The starting design was a 74-residue minibinder with three helices, all of which touched its largely helical target, the third most extensively. That target was a valyl-tRNA synthetase tRNA-binding arm domain-containing protein from Coprobacillaceae, or possibly one domain of it.

The target sequence: MNIDVKKILDQAKDSYDRYFKDAPKLPENHGQDVVFDKEKMKEIINKKVNQLEGHVNNLNTLKKELEGESATVLNNTFPKDKEEYTKTTVNQMLKDYEEERKRIDDLEKKLDEIKK

The starting binder: MSLKERLLREILEDLAQGLGERDRAIRAGIERLLEIADSPEERRIAERVAVNAEGFMRIMKEIDEAPRRKVLAA

Structure prediction before any mutation:
Amino acid sequence: MNIDVKKILDQAKDSYDRYFKDAPKLPENHGQDVVFDKEKMKEIINKKVNQLEGHVNNLNTLKKELEGESATVLNNTFPKDKEEYTKTTVNQMLKDYEEERKRIDDLEKKLDEIKK
Amino acid sequence: MSLKERLLREILEDLAQGLGERDRAIRAGIERLLEIADSPEERRIAERVAVNAEGFMRIMKEIDEAPRRKVLAA
Repeated sequence: MNIDVKKILDQAKDSYDRYFKDAPKLPENHGQDVVFDKEKMKEIINKKVNQLEGHVNNLNTLKKELEGESATVLNNTFPKDKEEYTKTTVNQMLKDYEEERKRIDDLEKKLDEIKK
Repeated sequence: MSLKERLLREILEDLAQGLGERDRAIRAGIERLLEIADSPEERRIAERVAVNAEGFMRIMKEIDEAPRRKVLAA
């Protein structure tokens, strides 16, 4: 109850930076794309989706560990209430991904309807 | 306004519509996970979620913003 949420979020951000300290940063927008190009837009979106799938795979692995399918991470020292809460959070993110993936597919179909 | 511009505006609105609420919900979930973590193992699990959630939210935002920037520039 007395946990300083701001400090914990800062610590999580520091852990995130430590994890990716030696990896190249994701590309930032820098204003290079001046002219609309449907095929380049689809290419950019698909590259980002591939990167997103890396995070989705990590979350699926954690979900399987929480479900007891693997003994590599949890061995029942995790309280049931916290375990269920973690599963719910991860499952919501996986559902958000599936919804966004469908939305992206629909939008790419709409892009194909724009004449070349 | 041309048909092309209307369709592109719809695409941008669809991409943006859920992002703000989604980010807020994900951040709230992470904040609660970090708040309730009492042991090193619990904290490590919360950090695994947090790392992937931050990457997830950032990449989703980049996907949303790329089409917007190009349409507005055209």

All structures and binding effects here were computed, and none was tested experimentally. Each step mutated the best binder so far, called the reference, and was compared with it.

The first step, isoleucine 45 to tyrosine with arginine 69 to tyrosine, was predicted to be harmful. In helix 3, Ile45 had rested against the target's Leu62 and Phe78, while Arg69 had no steady partner. The variant could not be placed reliably, so crowding at position 45 was only a possible cause.

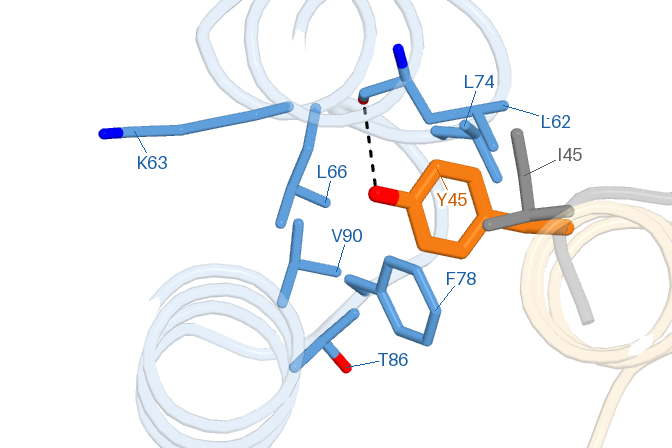
Isoleucine 45 to tyrosine near target Leu62 and Phe78, with the old side chain gray, the new one orange and target residues blue. Here and below, any dashes link polar atoms that lie close in one sampled model; only those that persist from model to model count as bonds in the text.

Lysine 70 to leucine was predicted to strengthen binding. Both side chains met the target's Met41 from the end of helix 3, but an uncharged leucine plausibly suited that greasy neighbor better. The binder also shifted, and its Leu15 gained a backbone hydrogen bond to target Arg103. This became the reference.

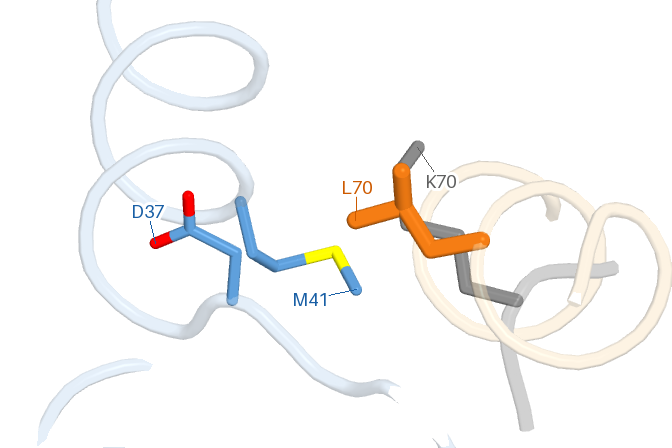
Lysine 70 to leucine beside target Asp37 and Met41, with the old binder laid onto the new pose.

Glutamate 5 to serine with methionine 57 to tryptophan was predicted to be harmless, but no improvement. Glu5 had grazed target Leu26, whereas serine hydrogen-bonded to the backbone of target Val34. Tryptophan leaned on target Ala12, which methionine had hardly reached. The added contacts brought no evident benefit, and neither mutation was kept.

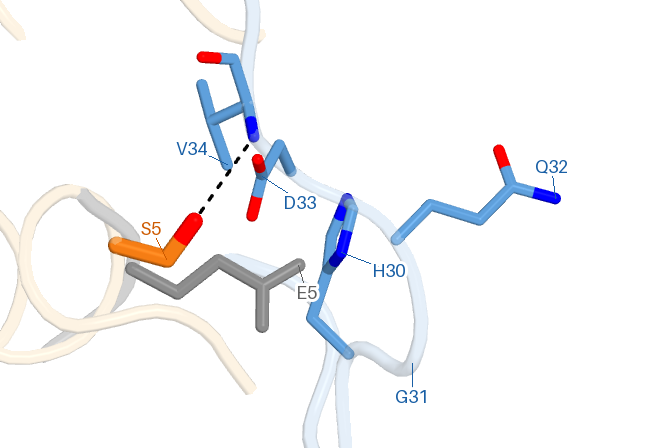
Glutamate 5 to serine near the target stretch from His30 to Val34.

Asparagine 52 to glutamine was expected to hurt. From the middle of helix 3, Asn52 had nestled against the target's His55, Asn58 and Leu59, hydrogen-bonding to the histidine and asparagine. Glutamine kept those bonds but lost the close fit against His55, and the binder's Asp14 and Leu15 lost backbone hydrogen bonds to target Arg103. The same amide on a longer stalk apparently fitted less well.

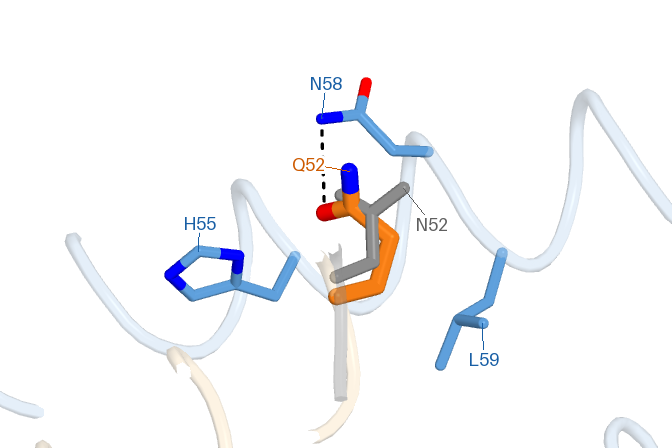
Asparagine 52 to glutamine among target His55, Asn58 and Leu59.

Isoleucine 36 to tyrosine with arginine 43 to leucine was predicted to weaken binding greatly. Ile36, ending helix 2, had lain against target Lys82 and made a backbone hydrogen bond to it, while Arg43 had only brushed the target's Met1 and Asn2. No dependable pose emerged, and the damage could not be assigned to either mutation.

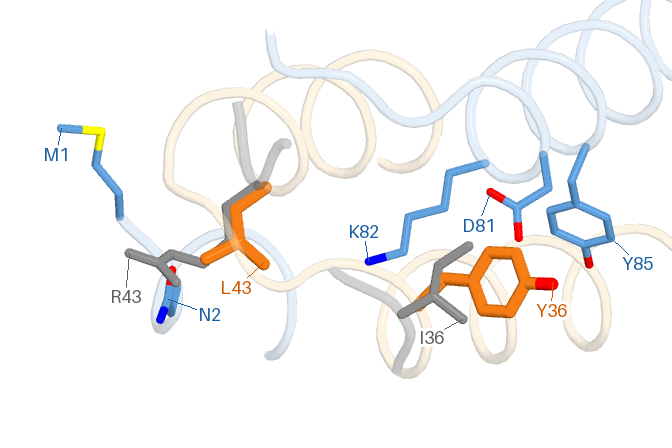
Isoleucine 36 to tyrosine and arginine 43 to leucine, with target Met1, Asn2, Lys82 and Tyr85.

Asparagine 52 to serine was predicted to be harmful. Serine still touched target Leu59 but gave up the hydrogen bonds and packing with target His55 and Asn58. Although polar, it was probably too short to reach them.

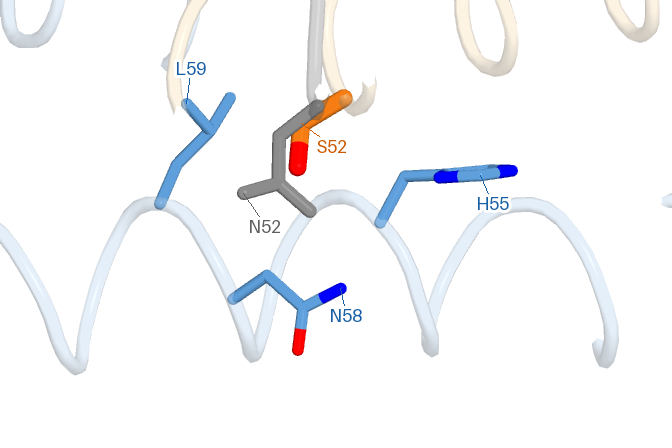
Asparagine 52 to serine beside target His55, Asn58 and Leu59.

Next, valine 51 to arginine with isoleucine 59 to serine was expected to hurt. Val51 had skimmed the target's Ile8 and His55, and arginine found no lasting partner. Ile59 had covered target Lys48, Gln51 and Leu52, of which serine retained only Leu52. Lost hydrophobic bulk on helix 3 was a likely cause, though the mutations were not separated.

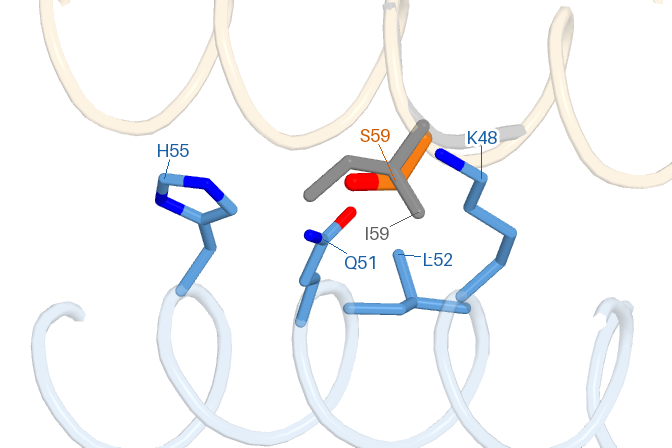
Isoleucine 59 to serine facing target Lys48, Gln51 and Leu52.

Glutamate 5 to arginine, asparagine 52 to phenylalanine and valine 71 to leucine were together predicted to be very harmful. Glu5 had been at the edge of target Leu26 and Val71 against target Val34, but the variant's placement was too uncertain to read new contacts. Phenylalanine could not have supplied Asn52's side-chain hydrogen bonds, which may have contributed.

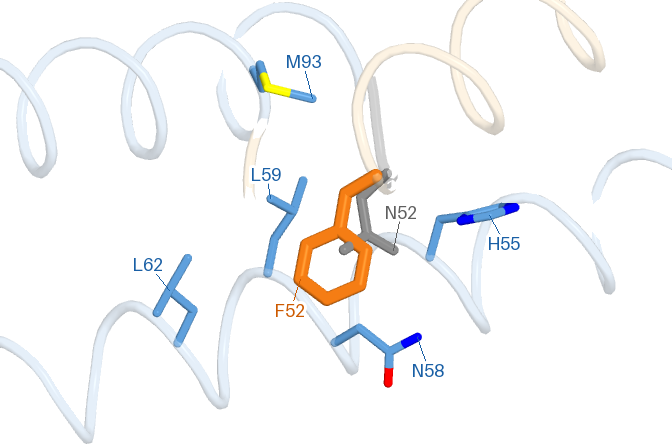
Asparagine 52 to phenylalanine with target His55, Asn58, Leu59, Leu62 and Met93.

Arginine 9 to valine with glycine 55 to threonine was expected to hurt badly. Arg9 in helix 1 had leaned on target Leu26, and the binder's Gly55 had just reached the target's His55. Threonine may have needed more room than glycine left, but without a trustworthy pose the cause stayed open.

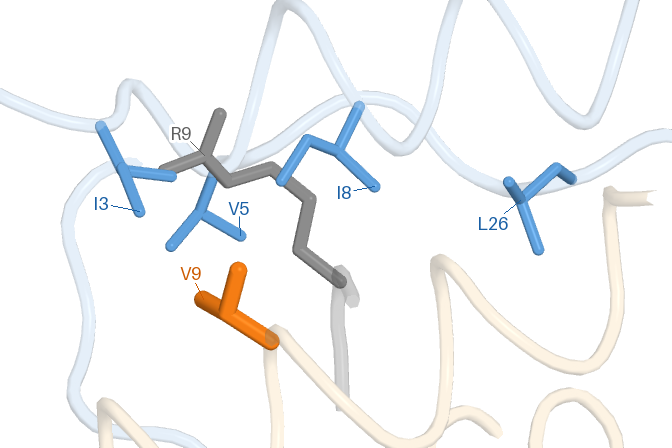
Arginine 9 to valine near target Ile3, Val5, Ile8 and Leu26.

Methionine 1 to glutamine with glutamate 5 to leucine was predicted to be helpful. Gln1 grazed target Lys115, where methionine had made no steady contact, and Leu5 touched target Leu26 as lightly as glutamate had. These contacts explained little, although helix 1 rearranged its hold: Lys4 hydrogen-bonded to the backbone of target Glu113 and Leu12 met target Leu107, while the backbone bonds to target Arg103 disappeared. Both mutations joined Leu70 in the reference.

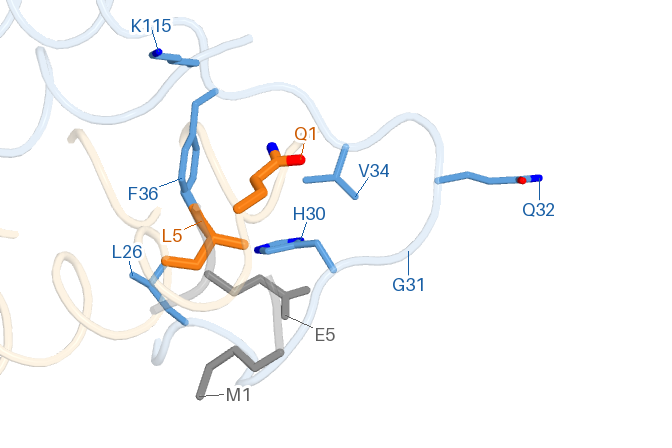
Methionine 1 to glutamine and glutamate 5 to leucine, with target Leu26, Val34, Phe36 and Lys115.

Leucine 70 to phenylalanine was predicted to weaken binding. Leucine had sat against target Lys40 and Met41, whereas the ring met target Phe36, Asp37 and Met41. The binder gained some contacts elsewhere, but its Lys4 and Leu12 lost those they had just acquired. Accommodating the larger ring may have disturbed helix 1.

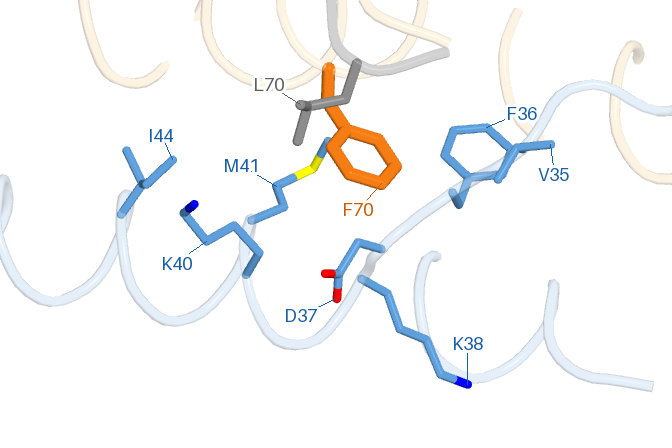
Leucine 70 to phenylalanine beside target Phe36, Asp37, Lys40 and Met41.

The combination of alanine 25 to arginine, glycine 29 to alanine and proline 67 to phenylalanine was expected to help. In helix 2, Ala25 had lacked a partner, but arginine lay along target Gln92 and formed a salt bridge with target Asp96. Ala29, like the glycine, made only glancing contact. Pro67 had touched target Met41, whereas phenylalanine settled among the target's Ile45, Ile104, Leu107, Glu108 and Leu111 as the binder shifted. Filling that mostly hydrophobic patch, pairing charges and replacing poor helix formers could all have contributed. All three mutations entered the reference.

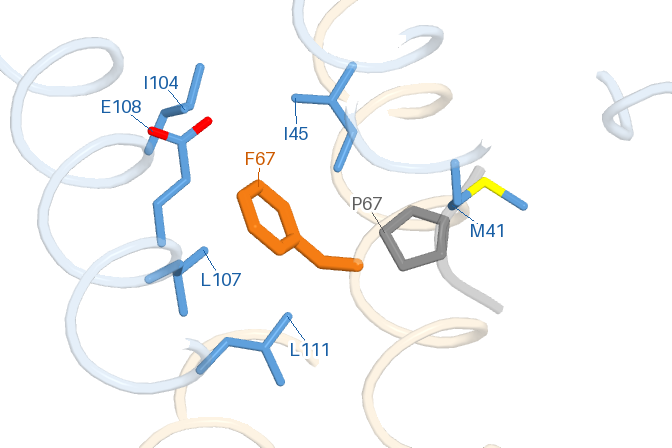
Proline 67 to phenylalanine among target Met41, Ile45, Ile104, Leu107 and Leu111.

Phenylalanine 67 to leucine with arginine 68 to lysine was predicted to be harmful. Of the ring's partners, leucine kept only target Ile45 and Leu107. Arg68 had lain against the target's Tyr16 and Phe20, while lysine made no stable contact, and the pose moved. Both swaps removed a broad, flat group, and either loss could have mattered.

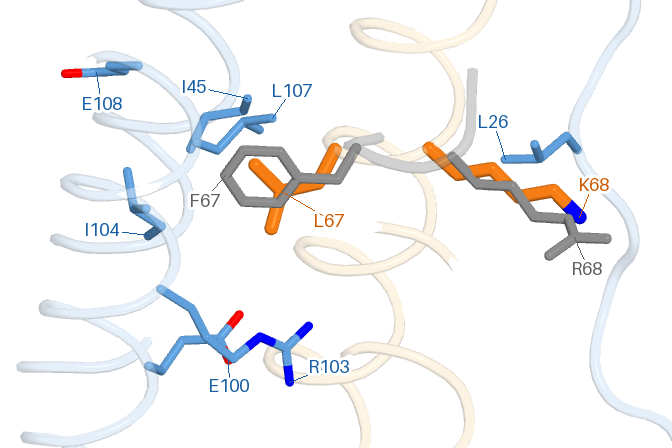
Phenylalanine 67 to leucine and arginine 68 to lysine near target Leu26, Ile45, Ile104 and Leu107.

Alanine 16 to arginine with asparagine 52 to arginine was predicted to weaken binding sharply. Ala16 had fitted against target Ser15, but its replacement merely brushed target Phe20. Arg52 kept the hydrogen bond to target His55 and lost the one to Asn58. The binder shifted, bringing its Arg27 near the likewise positive target Lys13. Either long side chain might have forced that move.

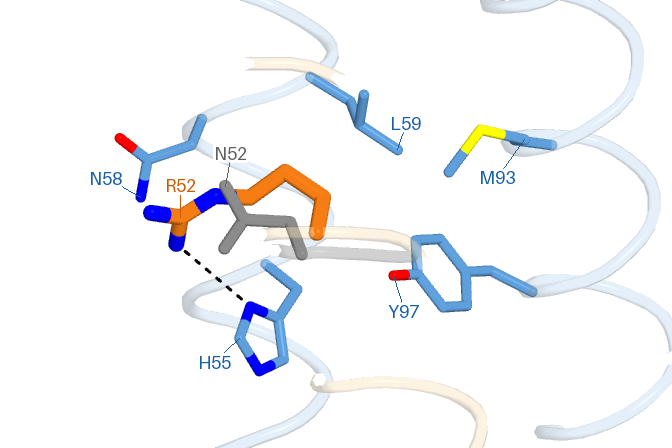
Asparagine 52 to arginine with target His55, Asn58, Leu59, Met93 and Tyr97.

Asparagine 52 to alanine was expected to hurt. Like serine, alanine retained contact with target Leu59 while losing target His55 and Asn58. Together with the glutamine result, this suggested that the site needed both asparagine's hydrogen bonds and its particular length.

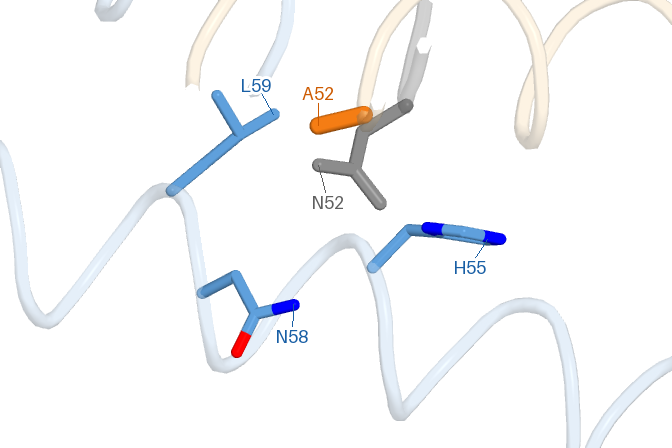
Asparagine 52 to alanine facing target His55, Asn58 and Leu59.

Arginine 22 to lysine, arginine 69 to lysine and leucine 70 to alanine were jointly predicted to be harmless, with no clear gain. Lys22 preserved salt bridges to target Glu99 and Glu100, though not to Asp96. Lys69 gave up arginine's contacts with target Leu26, Phe36 and Met41, and Ala70 kept target Phe36 and Met41 but lost Lys38 and Leu111. The pose shifted, and the contacts did not explain why these losses cost so little. The reference stayed unchanged.

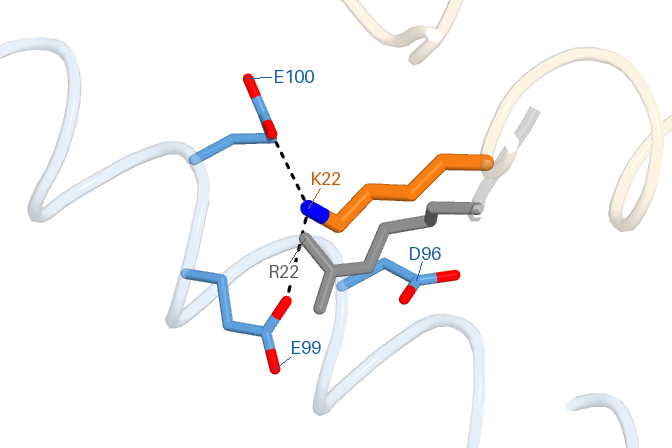
Arginine 22 to lysine beside target Asp96, Glu99 and Glu100.

The best design overall therefore carried Gln1, Leu5, Arg25, Ala29, Phe67 and Leu70. It was predicted to bind far better than the start, with a confidently modeled interface.

Its sequence: QSLKLRLLREILEDLAQGLGERDRRIRAAIERLLEIADSPEERRIAERVAVNAEGFMRIMKEIDEAFRRLVLAA

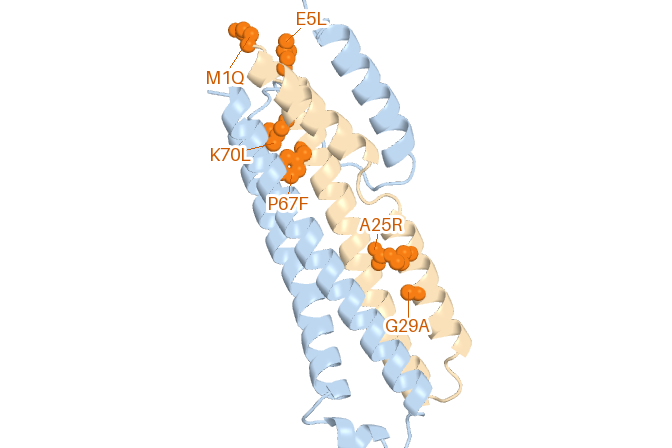
The whole final complex, with the target pale blue, the binder pale orange and the side chains that differ from the start as orange spheres.

For this target, the predictions favored a long helix 3 that laid hydrophobic side chains along the target's helices: Ile45 on Leu62, Phe56, Ile59 and Met60 around Leu52, and Phe67 between Ile45, Ile104, Leu107 and Leu111. Within that stripe they favored a polar residue, the binder's Asn52, hydrogen-bonded to target His55 and Asn58. At binder position 70, near target Met41, leucine fared better than lysine or phenylalanine, and alanine was tolerated alongside other mutations, suggesting a nonpolar side chain of modest size.

Around this core, the favored design matched charges. Its Arg22 and Arg25 faced the target's acidic patch of Asp96, Glu99 and Glu100, its Asp38 and Glu42 paired with target Lys82, and its Glu62 paired with target Lys48. The predictions argued most clearly against lengthening or shortening the binder's Asn52. With less certainty, because those mutations came in groups, they also disfavored shrinking its Ile59 or Phe67, replacing its Arg68, or putting tyrosine at positions 36 and 45.